Scientist: The target is the Toprim domain of recombination protein RecR from Mycolicibacterium smegmatis: SLVCVVEEPKDVQAVERTREFRGRYHVLGGALDPLSGIGPEQLRIRELLNRIGERVEGVDVAEVIIATDPNTEGEATATYLVRMLRDIPGLTVTRIASGLP

The starting nanobody, numbered sequentially along its chain, is: EVQLLESGGGEVQPGGSLRLSCAASGFTSSDIASSWYRQAPGKQREWVSTIFLGGSTVYAESVKGRFTISRDNAKNTLYLQMSSLRAEDTAVYYCATILIGEIDGVLYPGETYWGQGTLVTVKP

Co-folded model of the target and the binder:
């Protein structure tokens, strides 16, 4: 299972342009933004948890790559996700920047 | 109250097989992963295998090809099928499950719950 987490659908292409990636993408639908009233309940977090561990043909590892934007909201979102996932045995959690051309 | 109870341990000859079970109670379907660990005498507890909510499985290198983790959601029971057992597999085996917390629709890091262990002895 290999899942790359991005904020918006457009970010998928940005990650693919900068990396060779053979996994699946999960689109959160935004990022944490307390000033705008966007909390975790408004993001597709539950759907991400259901997707973790889905089998991907040719992939024998379990990894979640967090590719939210390198800004305040994206880093807050990454921190939240790391805390949710870091203690799951056998799962590798990696943070990379998204939004690079 | 979350309770995990392992069973199926015992003595076996080298090359033999055992199936461990872990019956879970006291929680609903909030778990995101379930795992087996083992601890040999005088050693640190080591991870053996994980099955994720989505059904994917991963294994420690030392057990790949010999052990199979599985889950029966209707019985709320986790299994570890062990085959080609070796003396170095002798250990107390523990199951563990990770439950995700939820308050008012917001998901939070959950807790890991452990069973009491079941002893597997592979005779010399």
């Amino acid at each position: 299972s290999l899942v790359c987490v991005v904020e918006e659908p457009k970010d998928v292409q940005a990650v693919e342009r900068t990396r060779e990636f053979r996994g699946r993408y999960h689109v959160l639908g935004g990022a944490l933004d307390p000033l705008s009233g966007i909390g975790p309940e408004q993001l597709r977090i539950r759907e991400l948890l259901n997707r973790i561990g889905e089998r991907v043909e040719g992939v024998d590892v379990a990894e979640v790559i967090i590719a939210t934007d390198p800004n305040t909201e994206g880093e807050a979102t990454a921190t939240y996700l790391v805390r949710m996932l870091r203690d799951i045995p056998g799962l590798t959690v990696t943070r990379i920047a998204s939004g690079l051309p | 109250e979350v309770q995990l109870l392992e069973s199926g341990g015992g003595e076996v000859q080298p090359g033999g097989s055992l199936r461990l079970s872990c019956a879970a109670s006291g929680f609903t379907s909030s778990d995101i992963a379930s795992s087996w660990y083992r601890q040999a005498p005088g050693k640190q507890r080591e991870w053996v295998s994980t099955i994720f909510l989505g059904g994917s499985t991963v294994y420690a290198e030392s057990v790949k090809g010999r052990f199979t983790i599985s889950r029966d959601n209707a019985k709320n029971t986790l299994y570890l099928q062990m085959s080609s057992l070796r003396a170095e597999d002798t250990a107390v085996y523990y199951c563990a499950t990770i439950l995700i917390g939820e308050i008012d629709g917001v998901l939070y890091p959950g807790e890991t719950y452990w069973g009491q262990g079941t002893l597997v002895t592979v005779k010399p």

Colleague: Every structure and binding outcome here comes from prediction, not measurement.

Scientist: What do V58T in CDR2 and Y108Q in CDR3 do?

Colleague: They give a predicted gain and become the running best. Val58 rested against target Val61 and Gly90, whereas Thr58 only grazes Ala62 and Gly90. Either residue at 108 just brushes target Met84. Binder Gly54 and Ser56 gain hydrogen bonds to the target backbone, so CDR2 may sit better, though neither mutation can be credited alone.

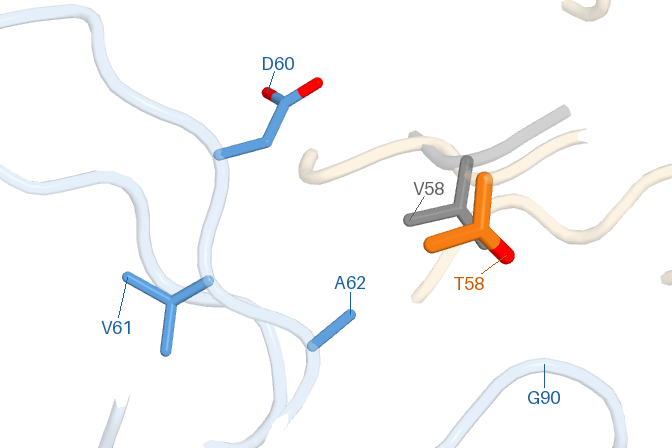
V58T near target Asp60, Val61, Ala62 and Gly90, with the old side chain gray, the new one orange and target residues blue. These views use one predicted model apiece and draw its polar contacts as dashes; the text counts only contacts that most of the models share.

Scientist: And L53K with T58V, both in CDR2?

Colleague: Predicted binding is weaker. Valine regains target Val61, but Lys53 loosens leucine's contact with target Asn50. The newly acquired hydrogen bonds disappear, which may outweigh the added packing.

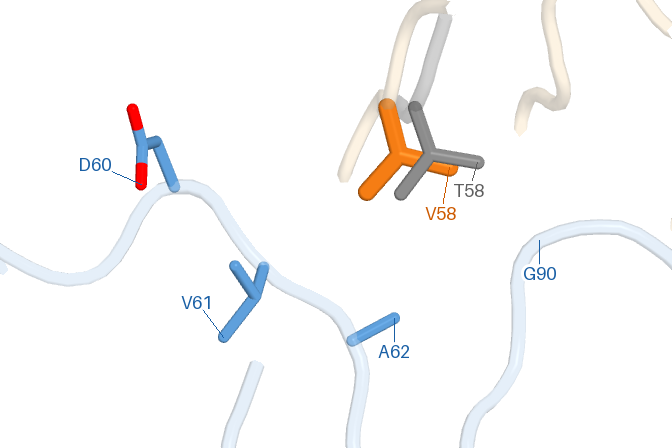
T58V beside target Asp60, Val61, Ala62 and Gly90.

Scientist: What about S34T in CDR1, with I100F and I103E in CDR3?

Colleague: That variant is predicted to bind worse. Positions 34 and 103 make no lasting contact. Phe100 keeps target Leu49 and reaches Met84 and Ile88, but binder Ile32 and Phe52 lose Ile88, and framework Tyr37 loses target Pro89. The larger ring may displace its neighbours.

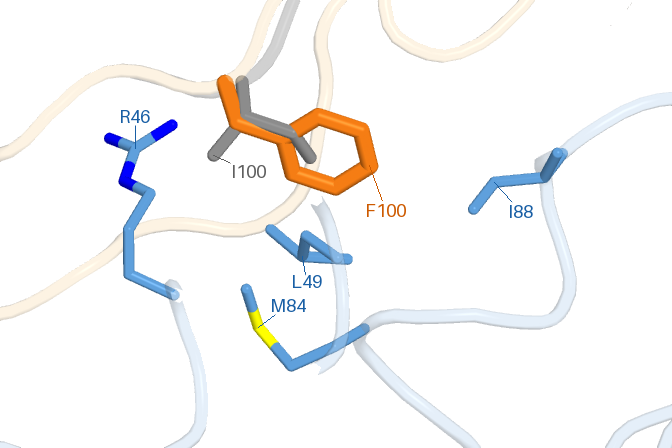
I100F among target Arg46, Leu49, Met84 and Ile88.

Scientist: Suppose I32L in CDR1 accompanies L53K?

Colleague: The pair brings a predicted loss. Leu32 adds target Leu49 to the existing Ile88 contact, and Lys53 still meets target Asn50. However, CDR2 rearranges, giving up hydrogen bonds to target Ile52 and Val61 for perhaps less favorable ones to Glu54 and Arg55.

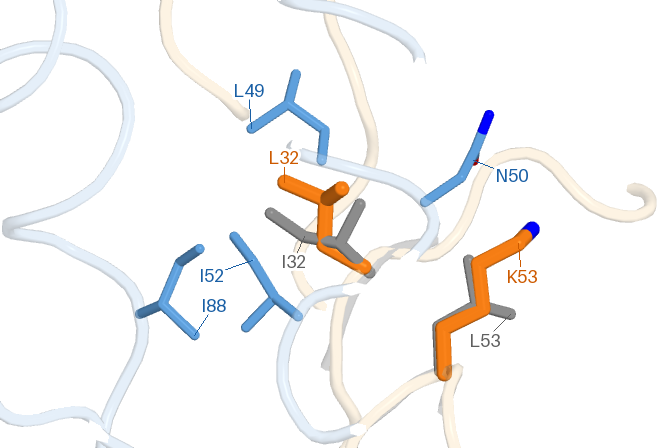
I32L and L53K with target Leu49, Asn50, Ile52 and Ile88.

Scientist: How does L53S fare with E102W in CDR3?

Colleague: Predicted binding is far weaker, with no reliable pose to inspect. Leu53 lay against target Asn50, and Glu102 formed a salt bridge with target Arg46. Serine offers less packing surface and tryptophan has no charge, so either could contribute.

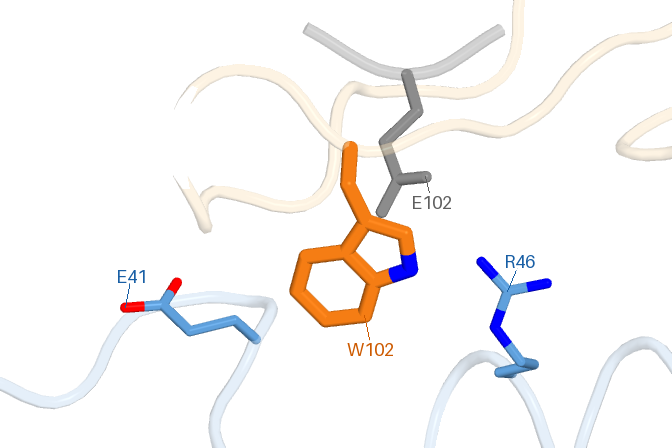
E102W near target Glu41 and Arg46.

Scientist: What happens with S56G in CDR2 and L99K in CDR3?

Colleague: Predicted binding is about the same, so neither is kept. Glycine preserves the backbone hydrogen bond to target Gly53 but loses serine's contacts with Asp60 and Val61. Closer packing by binder Thr58 may compensate. Position 99 has no steady partner either way.

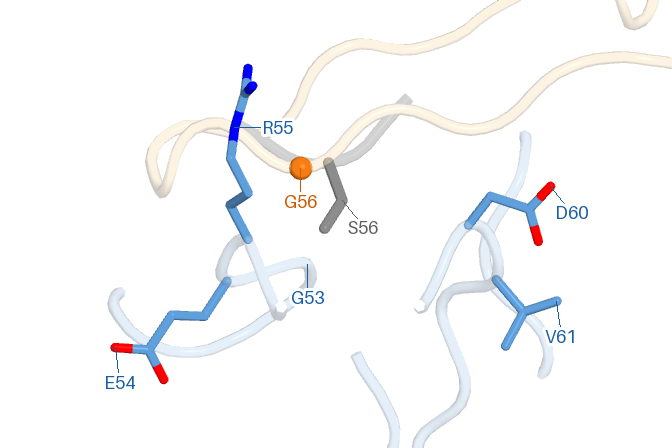
S56G beside target Gly53, Asp60 and Val61.

Scientist: And L107F with Q108I, in CDR3?

Colleague: They cause a large predicted loss, and the binder's placement becomes uncertain. Leu107 nestled against Ile45 and Arg46 on a target helix, while Gln108 hardly reached target Met84. A rigid ring may not fit leucine's space, but the mutations aren't separated here.

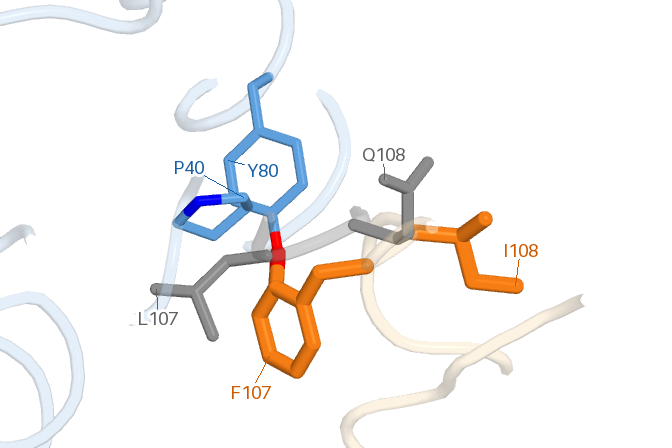
L107F and Q108I near target Pro40 and Tyr80, with the old binder overlaid on the new pose.

Scientist: What about G54Y, S56R and T58I together in CDR2?

Colleague: They are predicted to impair binding severely, and no trustworthy pose emerges. Gly54 and Ser56 hydrogen-bonded to the target backbone at Ile52, Gly53 and Val61, while Thr58 made only light contact. Bulky replacements plausibly prevent that close approach.

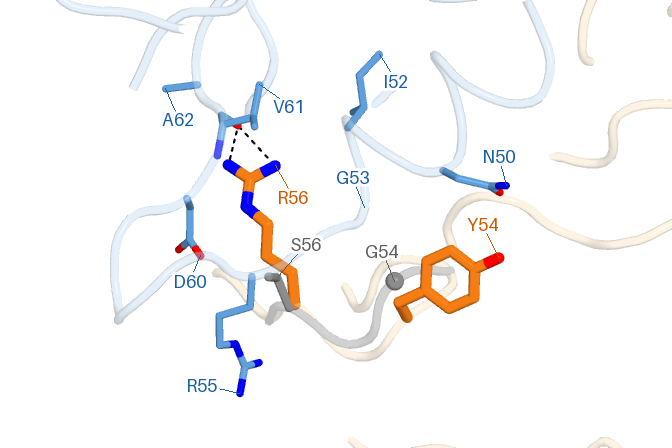
S56R and G54Y near target Ile52, Gly53, Asp60 and Val61, with the old binder overlaid on the new pose.

Scientist: Suppose I32L and L53K come with F52L in CDR2?

Colleague: Predicted binding is stronger, and all three enter the running best. Leu32 adds target Leu49, and Lys53 keeps Asn50. Binder Leu52 retains target Ile52, Gly53 and Ala62 but gives up the ring's contacts with Ile88 and Leu91. Since the other two mutations alone gave a predicted loss, F52L makes the difference in this setting. A smaller, flexible hydrophobic side chain may fit these loops better despite touching less.

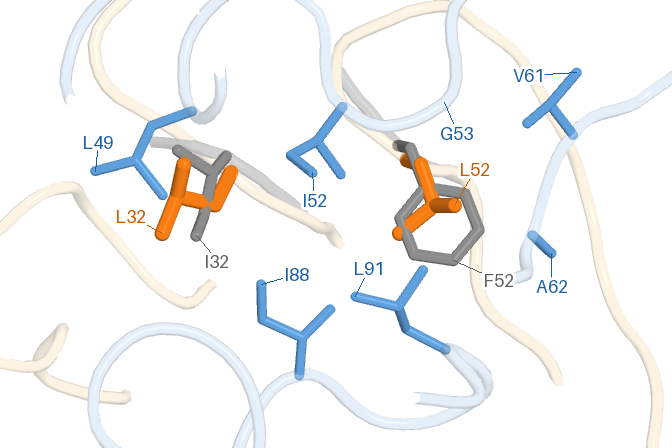
F52L and I32L among target Leu49, Ile52, Gly53, Ala62, Ile88 and Leu91.

Scientist: From there, what do S34T, K53L and V106I do?

Colleague: They leave predicted binding essentially unchanged and are dropped. Leucine meets target Asn50 as lysine did, suggesting the charge isn't essential. Position 34 stays out of contact, and CDR3 position 106 loses only a glancing touch on target Glu41.

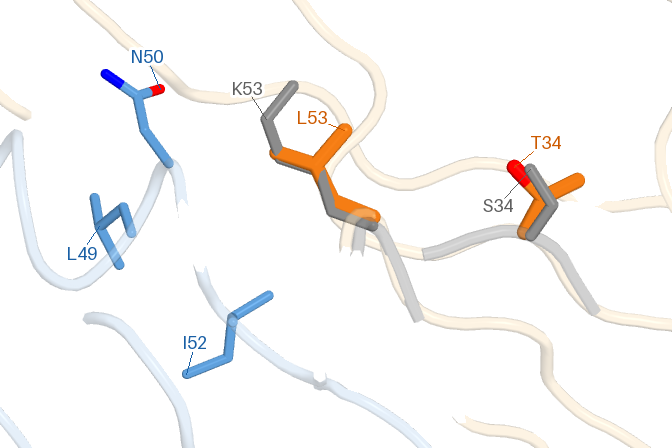
K53L and S34T with target Leu49, Asn50 and Ile52.

Scientist: And I103E with Q108Y?

Colleague: There is little predicted change, so the running best stands. Neither residue at 103 engages the target steadily, and tyrosine, like glutamine, merely skims target Met84. Both positions seem peripheral.

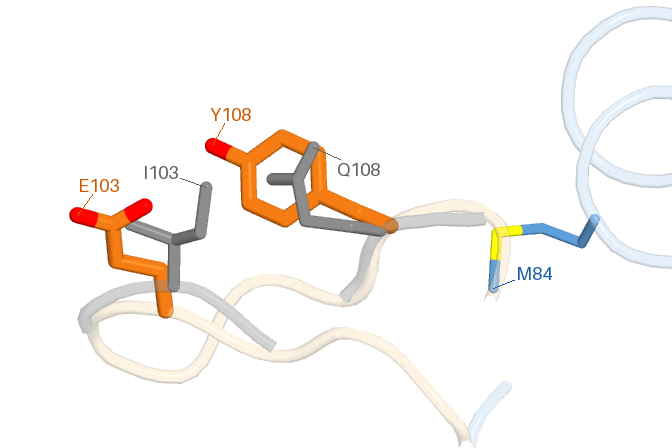
Q108Y and I103E with target Met84.

Scientist: How about S30R in CDR1, plus K53L and Q108I?

Colleague: Predicted binding holds level, and none carries forward. Position 30 finds no steady partner, Leu53 keeps target Asn50, and Ile108 brushes target Tyr80 and Met84. Tolerance of isoleucine here points toward L107F as the cause of their earlier joint loss.

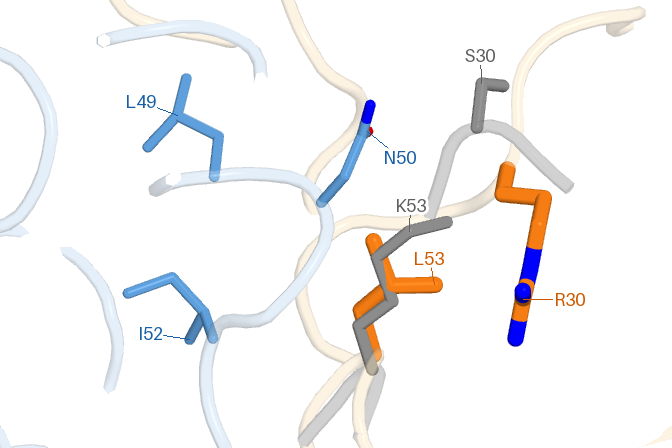
K53L and S30R with target Leu49, Asn50 and Ile52.

Scientist: What if Q108I is paired with L52F?

Colleague: The variant is predicted to bind worse. Ile108 remains marginal, while Phe52 adds target Ile88, Gly90 and Leu91. Meanwhile, binder Gly105 loses its hydrogen bond to target Arg46, and Leu107 loses target Leu49. Accommodating the ring may cost contacts in CDR3.

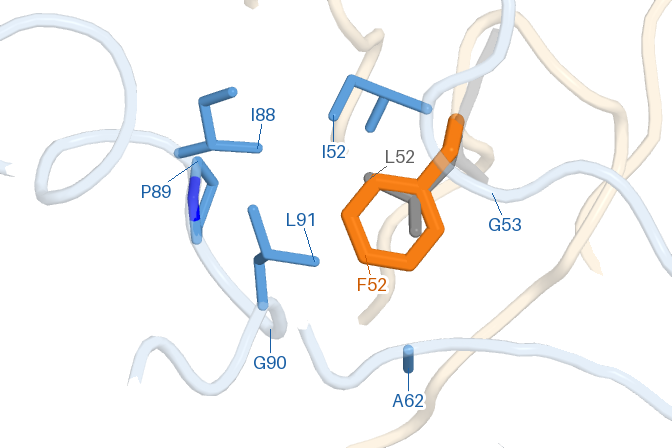
L52F among target Ile52, Gly53, Ala62, Ile88, Gly90 and Leu91.

Scientist: And L52F with K53L and Q108G?

Colleague: That is a large predicted loss. Phe52 reaches target Ile88 and Leu91 but leaves Ile52, Leu53 scarcely meets target Asn50, and binder Leu32 loses both hydrophobic partners. Gly108 still grazes target Met84 but might make CDR3 too flexible. Each mutation's share is unclear.

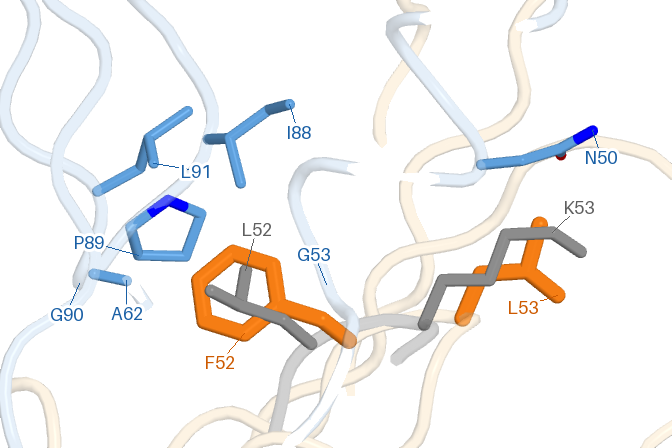
L52F and K53L near target Asn50, Gly53, Ala62, Ile88 and Leu91.

Scientist: What do I98L and L107D do in CDR3?

Colleague: They are predicted to impair binding. Position 98 keeps target Ile88. Asp107 forms a salt bridge with target Arg46 but loses leucine's packing against Ile45 and Arg46. The charge pair may not repay the cost of placing a carboxylate on a partly hydrophobic surface.

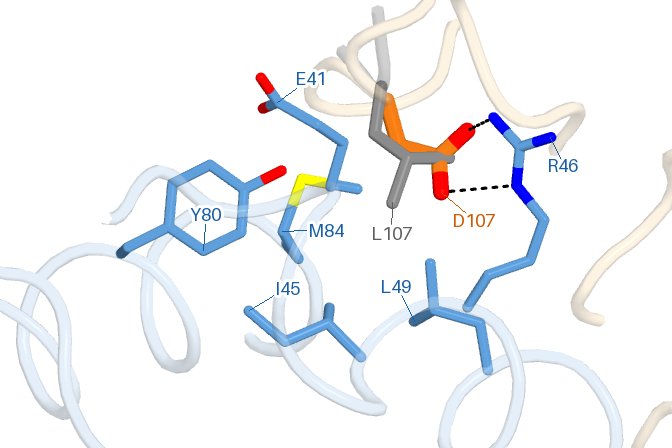
L107D beside target Glu41, Ile45, Arg46, Leu49 and Tyr80.

Scientist: How does D31P in CDR1 fare with T58V?

Colleague: It gives a slight predicted gain, and both are kept. Neither aspartate nor proline at 31 holds a target contact. Val58 still lies against target Gly90, without threonine's hydrogen bond, and binder Ile100 regains target Leu49. Proline might stiffen CDR1, but the contacts don't clearly explain the gain.

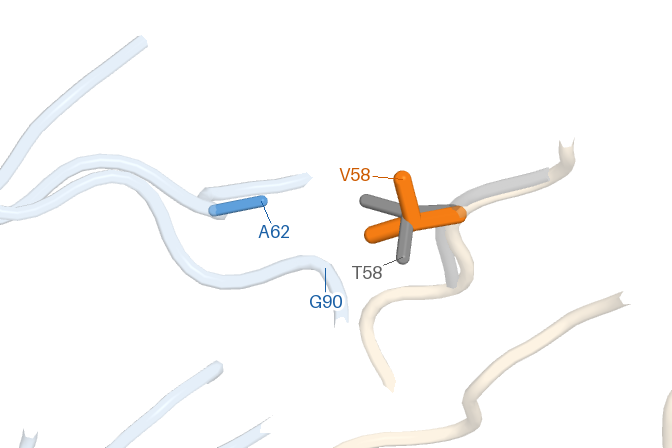
T58V beside target Ala62 and Gly90.

Scientist: Which design is best overall?

Colleague: That last variant, which is predicted to bind far better than the start. With position 58 back to valine, it carries D31P, I32L, F52L, L53K and Y108Q: EVQLLESGGGEVQPGGSLRLSCAASGFTSSPLASSWYRQAPGKQREWVSTILKGGSTVYAESVKGRFTISRDNAKNTLYLQMSSLRAEDTAVYYCATILIGEIDGVLQPGETYWGQGTLVTVKP

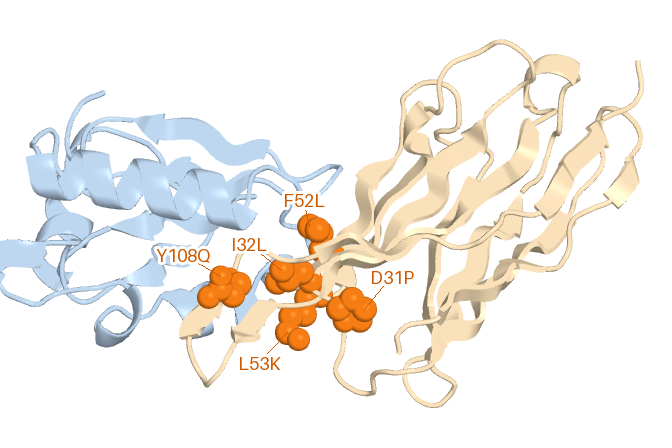
The final complex, with the target pale blue, the binder pale orange and side chains that differ from the start as orange spheres.

Scientist: So what does this target want from a binder?

Colleague: The predictions favor medium-sized aliphatic side chains on its hydrophobic patches. Binder Leu32, Ile98 and Ile100 cover target Leu49 and Ile88, Leu52 sits against target Ile52 and Ala62, and Leu107 meets the target helix at Ile45. Framework Tyr37, Trp47 and Thr50 surround target Pro89.

They also favor small residues at binder 54 and 56, where CDR2 hydrogen-bonds to the target backbone, and probably an acidic residue at 102 facing target Arg46. Binder positions 30, 34 and 103 look permissive, and 53 accepts leucine or lysine. The choices to avoid, mostly inferred from combined mutations, are aromatic rings at 52, 100, 102 and 107, bulk at 54 and 56, and aspartate at 107. Extra contacts at one position can come with weaker predicted binding when others are lost.